# Reading the interface between a minibinder and a plasmid stabilization protein

The starting design is an 89-residue minibinder that lays its second strand alongside a strand of its target, a plasmid stabilization protein from Bacteroidota. Its fourth helix rests against the target's helices. The structures and binding effects described here, however plausible, are computed and have not been measured.

Target sequence: MSFQIRFEQGSLLDFQEGMKYYDSISNELAERFHADFWDTIDKIKSNPLHYQKRYRNIRIVFTENFPFGVHYFIENEMIYVLRVLHTKRFFKT

Starting binder sequence: EEFLEELSKKEGFSYRIYDPENKEDIEELQRLFPSFFKSYKKSKRPFLLQQENEKGEYEFILAAPDGEVYAFTGSDPAVAAKPVLKLLQ

Predicted starting complex, target first:
Amino acid sequence: MSFQIRFEQGSLLDFQEGMKYYDSISNELAERFHADFWDTIDKIKSNPLHYQKRYRNIRIVFTENFPFGVHYFIENEMIYVLRVLHTKRFFKT
Amino acid sequence: EEFLEELSKKEGFSYRIYDPENKEDIEELQRLFPSFFKSYKKSKRPFLLQQENEKGEYEFILAAPDGEVYAFTGSDPAVAAKPVLKLLQ
């Protein structure tokens, strides 16, 4: 039984911000970021419980080639993607 | 809508637009996308649901800020999701 994925508005705006940033550098870089993000989503969907919880019930999986973390939680066989944050911005402590 | 038709030809996804004030459209959303419809009834904010159909194609159903509901279908999730970013504005 496969999980369905719901992207909250915050994560969609986060992803759009990342796309705008890389597109300002080059269309090619933006396309690579786009592909890397959806590959990461596929990894989460294939084994959503595999990744450890980072805080409360939220899990983070990092994109392989770009410095972003996908923040999500699971409820009732649904994956809720909350944020897509740059790793430097996320670890700004 | 002309933007969607142009992008659909370029990228190779298919799309459908639903008017949530139209009874026939709402009945079709409930029939085709029951998980989306369940969330849509509870949601006050834009959101996107990704699911797979029986053919293994990716379906992206967007409750957009403009008040419309958009469904995008394609074999490549990166392609099928492209119009979503443009509709968030």

Binder L48 and Q50 form backbone hydrogen bonds with target F7 and I5, while binder F47 and L49 lie against target R6. On the binder's fourth helix, A81 meets target W38, K82 forms a salt bridge with target E31, and L85 rests on target F15, Q16 and M19.

Every change below is made to the binder, starting from the working design, meaning the best one so far.

## The paired strands and the helices beside them

Binder L48 touches target F7 and L12, A81 touches target W38, and L85 touches target F15, Q16 and M19. With L48M, A81L and L85V, is binding tightened or loosened? Greatly loosened, by the look of the prediction, so the starting design stays. No reliable bound arrangement emerges, which leaves no contacts to show which change is responsible.

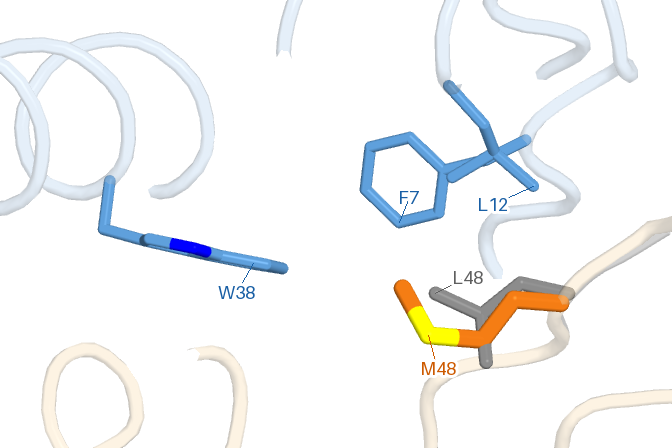
L48M is shown near target F7, L12 and W38, with the old side chain gray, the new one orange and target residues blue. Only one of the repeated predictions is pictured each time, with dashes for its possible hydrogen bonds; the discussion ignores those that don't recur across predictions.

Binder S39, on the third helix, only grazes target R6. Does S39E reduce how well the binder holds on? No, the predicted hold becomes firmer, and S39E enters the working design. The glutamate forms a salt bridge with target R6 and rests against target M78. Its greater reach and negative charge probably suit the positively charged arginine.

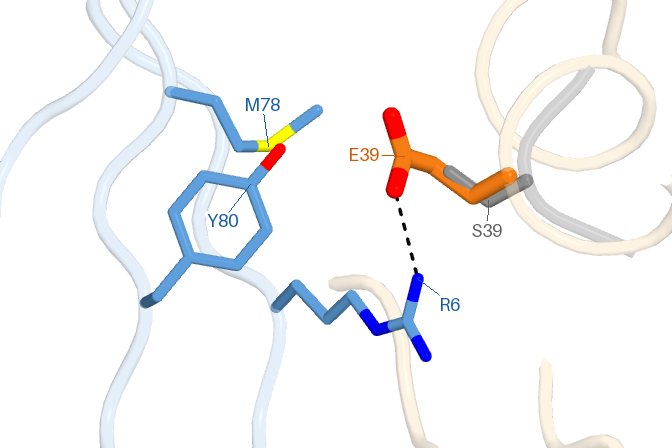
S39E is shown with target R6, M78 and Y80.

Binder A81 sets its methyl group against target W38. If we introduce A81S, does binding go down? No, predicted binding holds about steady, and the change is set aside. Serine keeps that contact and hydrogen bonds to target H34 and W38, while a few contacts shift elsewhere. The new bonds may only repay the cost of taking a hydroxyl out of water.

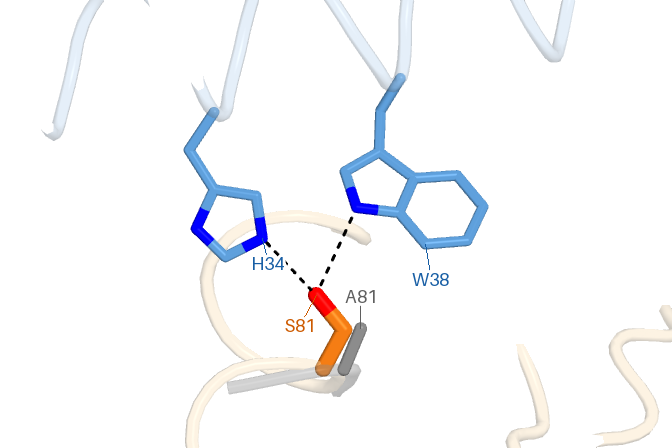
A81S is shown with target H34 and W38.

Binder L48 nestles against target F7 and L12. Imagine a design that differs from the working design only by L48A: how would its affinity compare? Its computed affinity is lower, so leucine stays. Alanine preserves the backbone bond to target F7 but loses both side-chain contacts. This suggests that the position contributes hydrophobic packing as well as strand pairing.

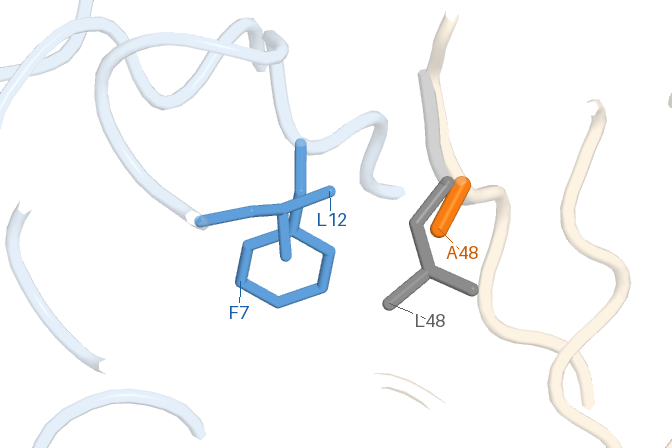
L48A is shown with target F7 and L12.

Binder F47 lies on target R6, A81 on target W38, and L85 on target F15, Q16 and M19. Is a design with F47N, A81L and L85E better, worse or the same? It is predicted to be far worse, yields no dependable complex, and is dropped. Leucine might crowd the tryptophan, and glutamate might bury a charge on a largely nonpolar patch, but the three changes cannot be separated.

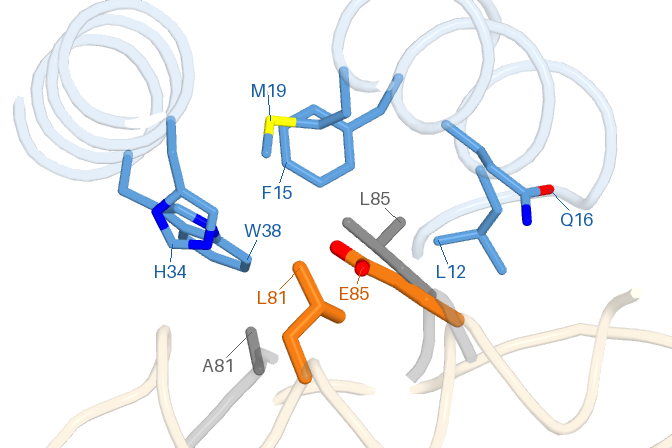
L85E and A81L are shown with target L12, F15, Q16, M19, H34 and W38.

Binder E39 makes the salt bridge to target R6, and Q50 lies against target I5. Is the design with E39S and Q50M predicted to be the better binder? No, it is predicted to be comparable, and neither change is kept. Serine offers target R6 only a hydrogen bond, while methionine reaches target I5, F7 and I41. Added hydrophobic contact plausibly offsets the lost charge pair.

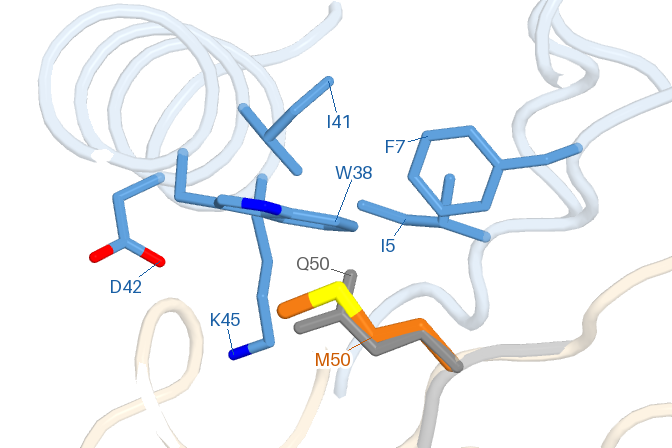
Q50M is shown with target I5, F7, W38, I41, D42 and K45.

## The binder's strand and nearby loops

Binder L48 contacts target F7 and L12, while P65, in a loop, just brushes target Q9. Do L48Q and P65S tighten or loosen binding? They loosen it sharply in the model, and both are discarded. The binder cannot be placed with any certainty. A polar amide may suit the leucine's nonpolar surroundings poorly, though losing the proline could matter too.

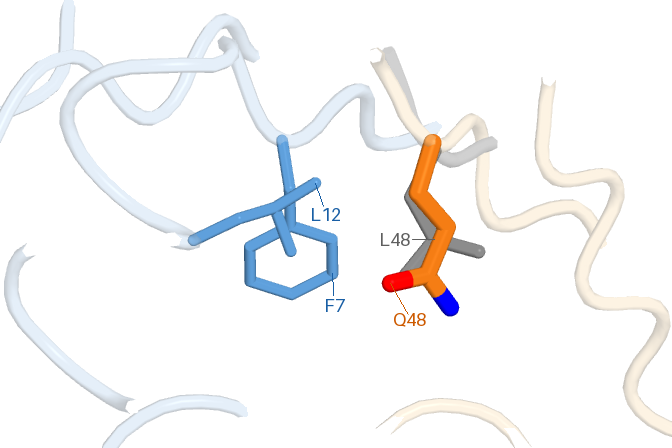
L48Q is shown with target F7 and L12.

Another binder proline, P77, skims target W38 and D42. Does P77N, together with L48Q beside target F7 and L12, weaken the hold? Yes, the predicted hold is much reduced, and the working design stands. Again no trustworthy complex appears. Suspicion falls on L48Q, which this design shares with the previous one, although neither tests it alone.

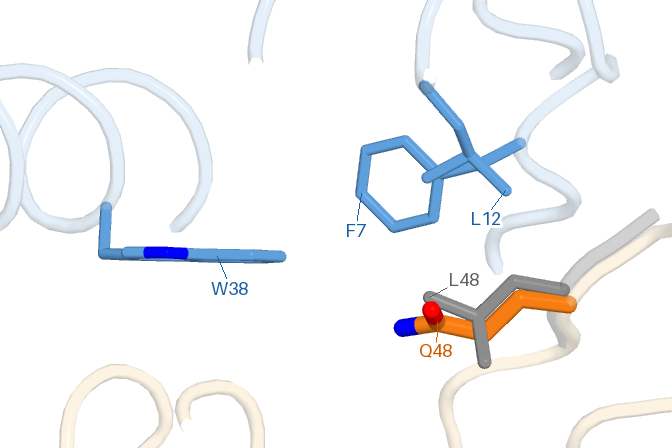
L48Q is shown with target F7, L12 and W38.

## Both faces of the target's strand

Binder S35 hydrogen bonds to target Q4, and binder R45 has no lasting contact with the target. If we introduce S35T and R45E, does binding go down? No, predicted binding goes up, and both changes are carried forward. Threonine keeps the hydrogen bond and adds packing against target Q4, presumably through its extra methyl group. The glutamate lightly touches target Q9 and reverses the local charge, so either change could contribute.

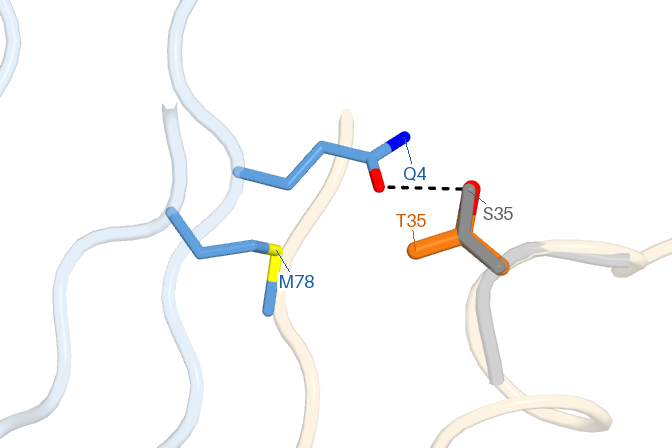
S35T is shown with target Q4 and M78.

Binder L48 covers target F7 and L12, next to where Q50 meets target I5. Picture the working design with L48V and Q50Y: how would its affinity compare? The modelled affinity is lower, so neither is adopted. Tyrosine spreads across target I5, F7, W38 and I41, but valine loses the side-chain contact with target F7. The binder's fourth helix also gives up some packing on target H34 and M19, so the gain at one spot may come at the expense of the surrounding fit.

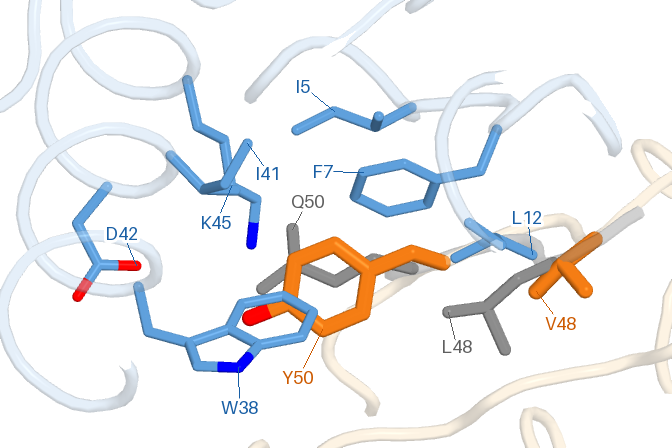
Q50Y and L48V are shown with target I5, F7, L12, W38 and I41.

Binder Q50 touches target I5, A81 touches target W38, and P83 has no regular partner on the target. Is a design with Q50L, A81S and P83A better, worse or the same? Better, according to the prediction, and all three join the working design. Leucine keeps the backbone bond and lies against target I5 and F7. Serine hydrogen bonds to and rests against target H34 and W38, while binder A78 loses its bond to that histidine and A83 stays out of contact. Since A81S alone made little difference earlier, the leucine is a plausible contributor, but its effect is not isolated.

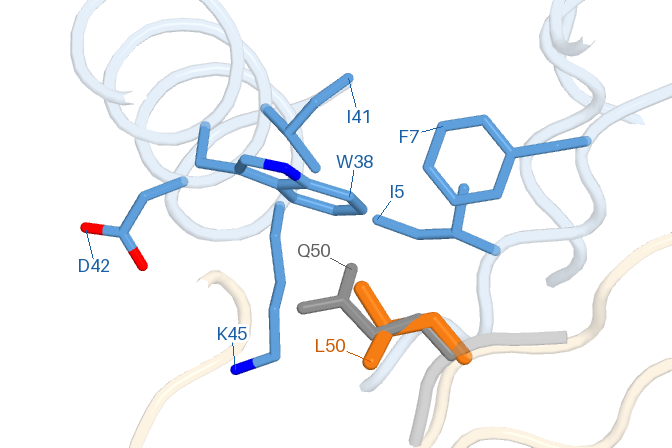
Q50L is shown with target I5, F7, W38, I41, D42 and K45.

Binder E39 engages target R6 and M78, while binder E45 grazes target Q9. Is the design with E39R and E45L predicted to bind better? No, it is predicted to bind worse, and both glutamates stay. The new arginine loses the salt bridge and only brushes target E8, and the leucine finds no steady partner. The binder shifts, gaining strand contacts with target F7 and Q9 but losing those of its S43 with target R6 and its P46 with target Q9. Repulsion between the arginines is a likely factor.

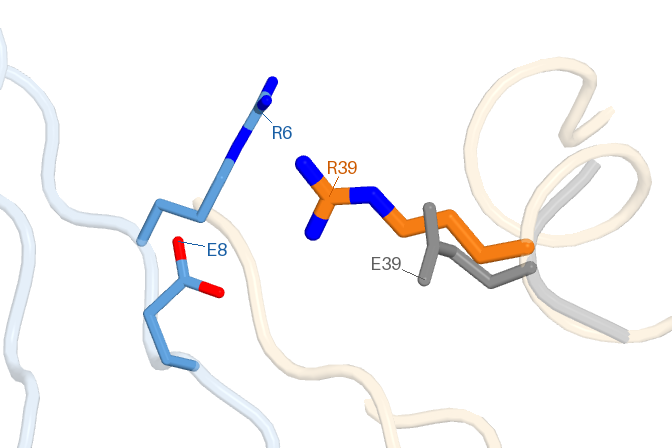
E39R is shown with target R6 and E8, with the old binder overlaid on the new binding position.

## The rim of the interface

Binder F33 makes no consistent target contact, E52 forms a salt bridge with target K45, and L62 just reaches target L12. With F33Y, E52V and L62F, is binding tightened or loosened? Tightened, as far as the model can tell, and all three are kept. The tyrosine remains out of contact, valine gives up the salt bridge, and phenylalanine still only grazes target L12. These contacts do not explain the gain.

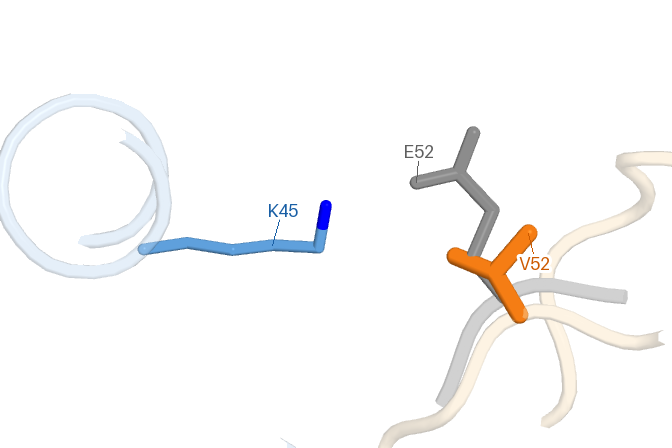
E52V is shown with target K45.

Binder F62 has only that glancing contact with target L12. Does F62I reduce the binder's hold? Yes, the predicted hold falls steeply, so phenylalanine stays. Isoleucine has no steady target contact, but so small a loss hardly accounts for the result. The aromatic ring may instead support the binder's own structure behind the interface.

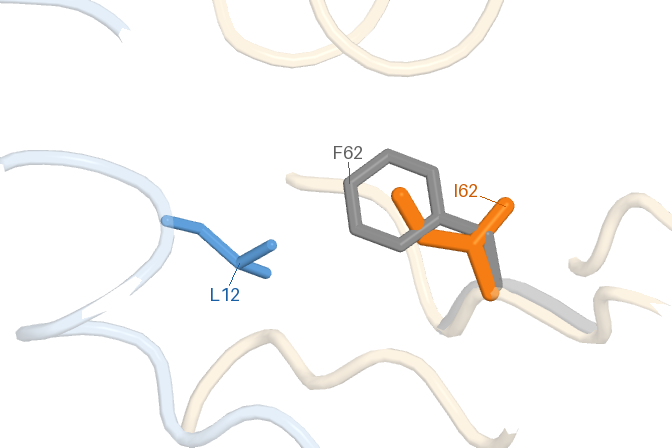
F62I is shown with target L12.

## The central contacts and their neighbours

Binder L48 sits against target F7 and L12, P77 skims target W38 and D42, and Q89 brushes target Q16. If we introduce L48F, P77V and Q89H, does binding go down? Yes, it drops a long way in the prediction, and none is retained. Phenylalanine keeps the leucine's contacts, valine settles on target W38, and histidine grazes target Q16 and K20. However, binder L50 and A78 lose their packing on target F7 and W38, and binder Q51 loses its hydrogen bond to target Q4. The new side chains may be displacing their neighbours.

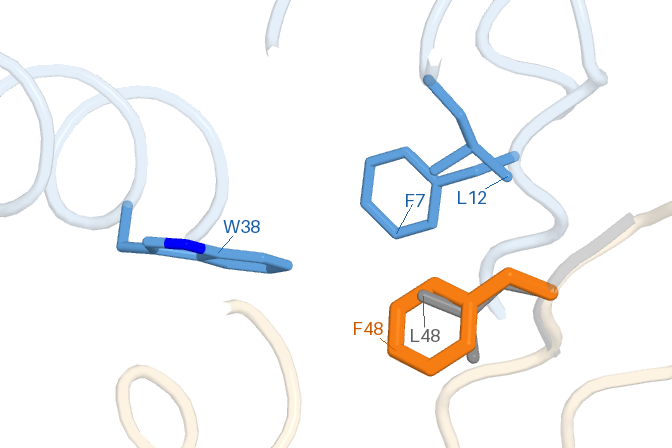
L48F is shown with target F7, L12 and W38.

Binder E39 and L49 both contact target R6 and M78. Is a design with E39S and L49Q better, worse or the same? Its computed binding is worse, and the working design is unchanged. Serine hydrogen bonds to target R6 and glutamine to target Q4, but the salt bridge and both residues' packing disappear, as does binder S43's bond to target R6. The new polar contacts seem a poor exchange.

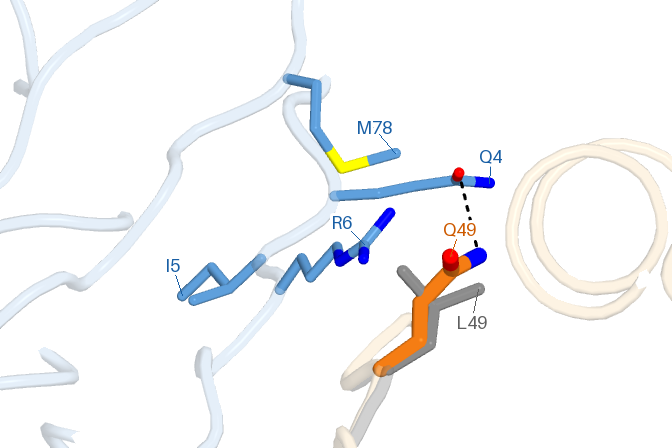
L49Q is shown with target Q4, I5, R6 and M78.

Binder Y58 lightly touches target K45, A78 rests on target W38, and L85 lies against target F15 and Q16. Suppose we make Y58Q, A78I and L85K: is that better, worse or the same? It is predicted to be far worse and is left behind. Glutamine has no stable contact, isoleucine meets target H34 in place of W38, and lysine touches target Q16 but loses F15. Binder K82's salt bridge to target E31 is among the other losses. A charge beside target F15 may be costly, though all three changes could share the blame.

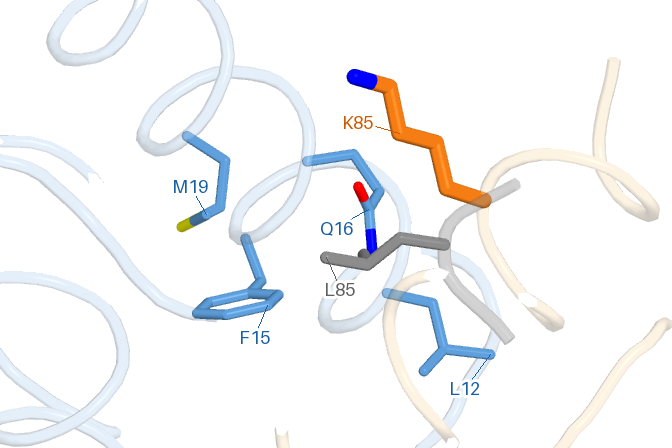
L85K is shown with target L12, F15, Q16 and M19.

## The whole interface

The best design overall carries F33Y, S35T, S39E, R45E, Q50L, E52V, L62F, A81S and P83A. It is predicted to bind far better than the starting design, and its interface is modelled with confidence.

Final binder sequence: EEFLEELSKKEGFSYRIYDPENKEDIEELQRLYPTFFKEYKKSKEPFLLLQVNEKGEYEFIFAAPDGEVYAFTGSDPAVASKAVLKLLQ

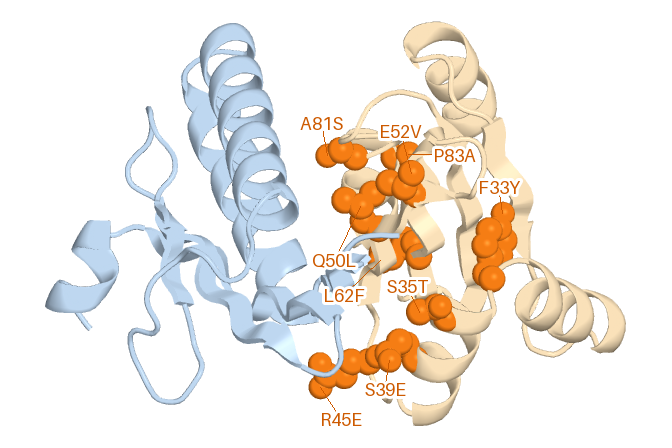
The final complex is shown with the target pale blue, the binder pale orange and side chains that differ from the start as orange spheres.

The predictions favor a binder strand that pairs with the target's backbone at I5 and F7 and covers the adjoining nonpolar surface. Leucine at binder position 48 does better than alanine, and designs with other replacements there also fare worse, though always alongside further changes. Leucine is a favorable choice at binder positions 49 and 50 too, on the evidence of combined changes.

Around target R6, the predictions favor glutamate at binder position 39, with threonine at 35 and glutamine at 51 meeting target Q4 nearby. Against the target's helices, they favor a small residue at binder position 81, beside target H34 and W38, and leucine at 85, beside target F15. Binder F60, K82 and L88 also line this surface, although no design varies them. Phenylalanine is strongly preferred to isoleucine at binder position 62, despite its slight contact with the target.

The binder features to avoid, judging by the designs in which they appear, are a shortened, polar or bulkier side chain at 48, a polar one at 49, positive charge at 39, bulk at 81 and either charge at 85.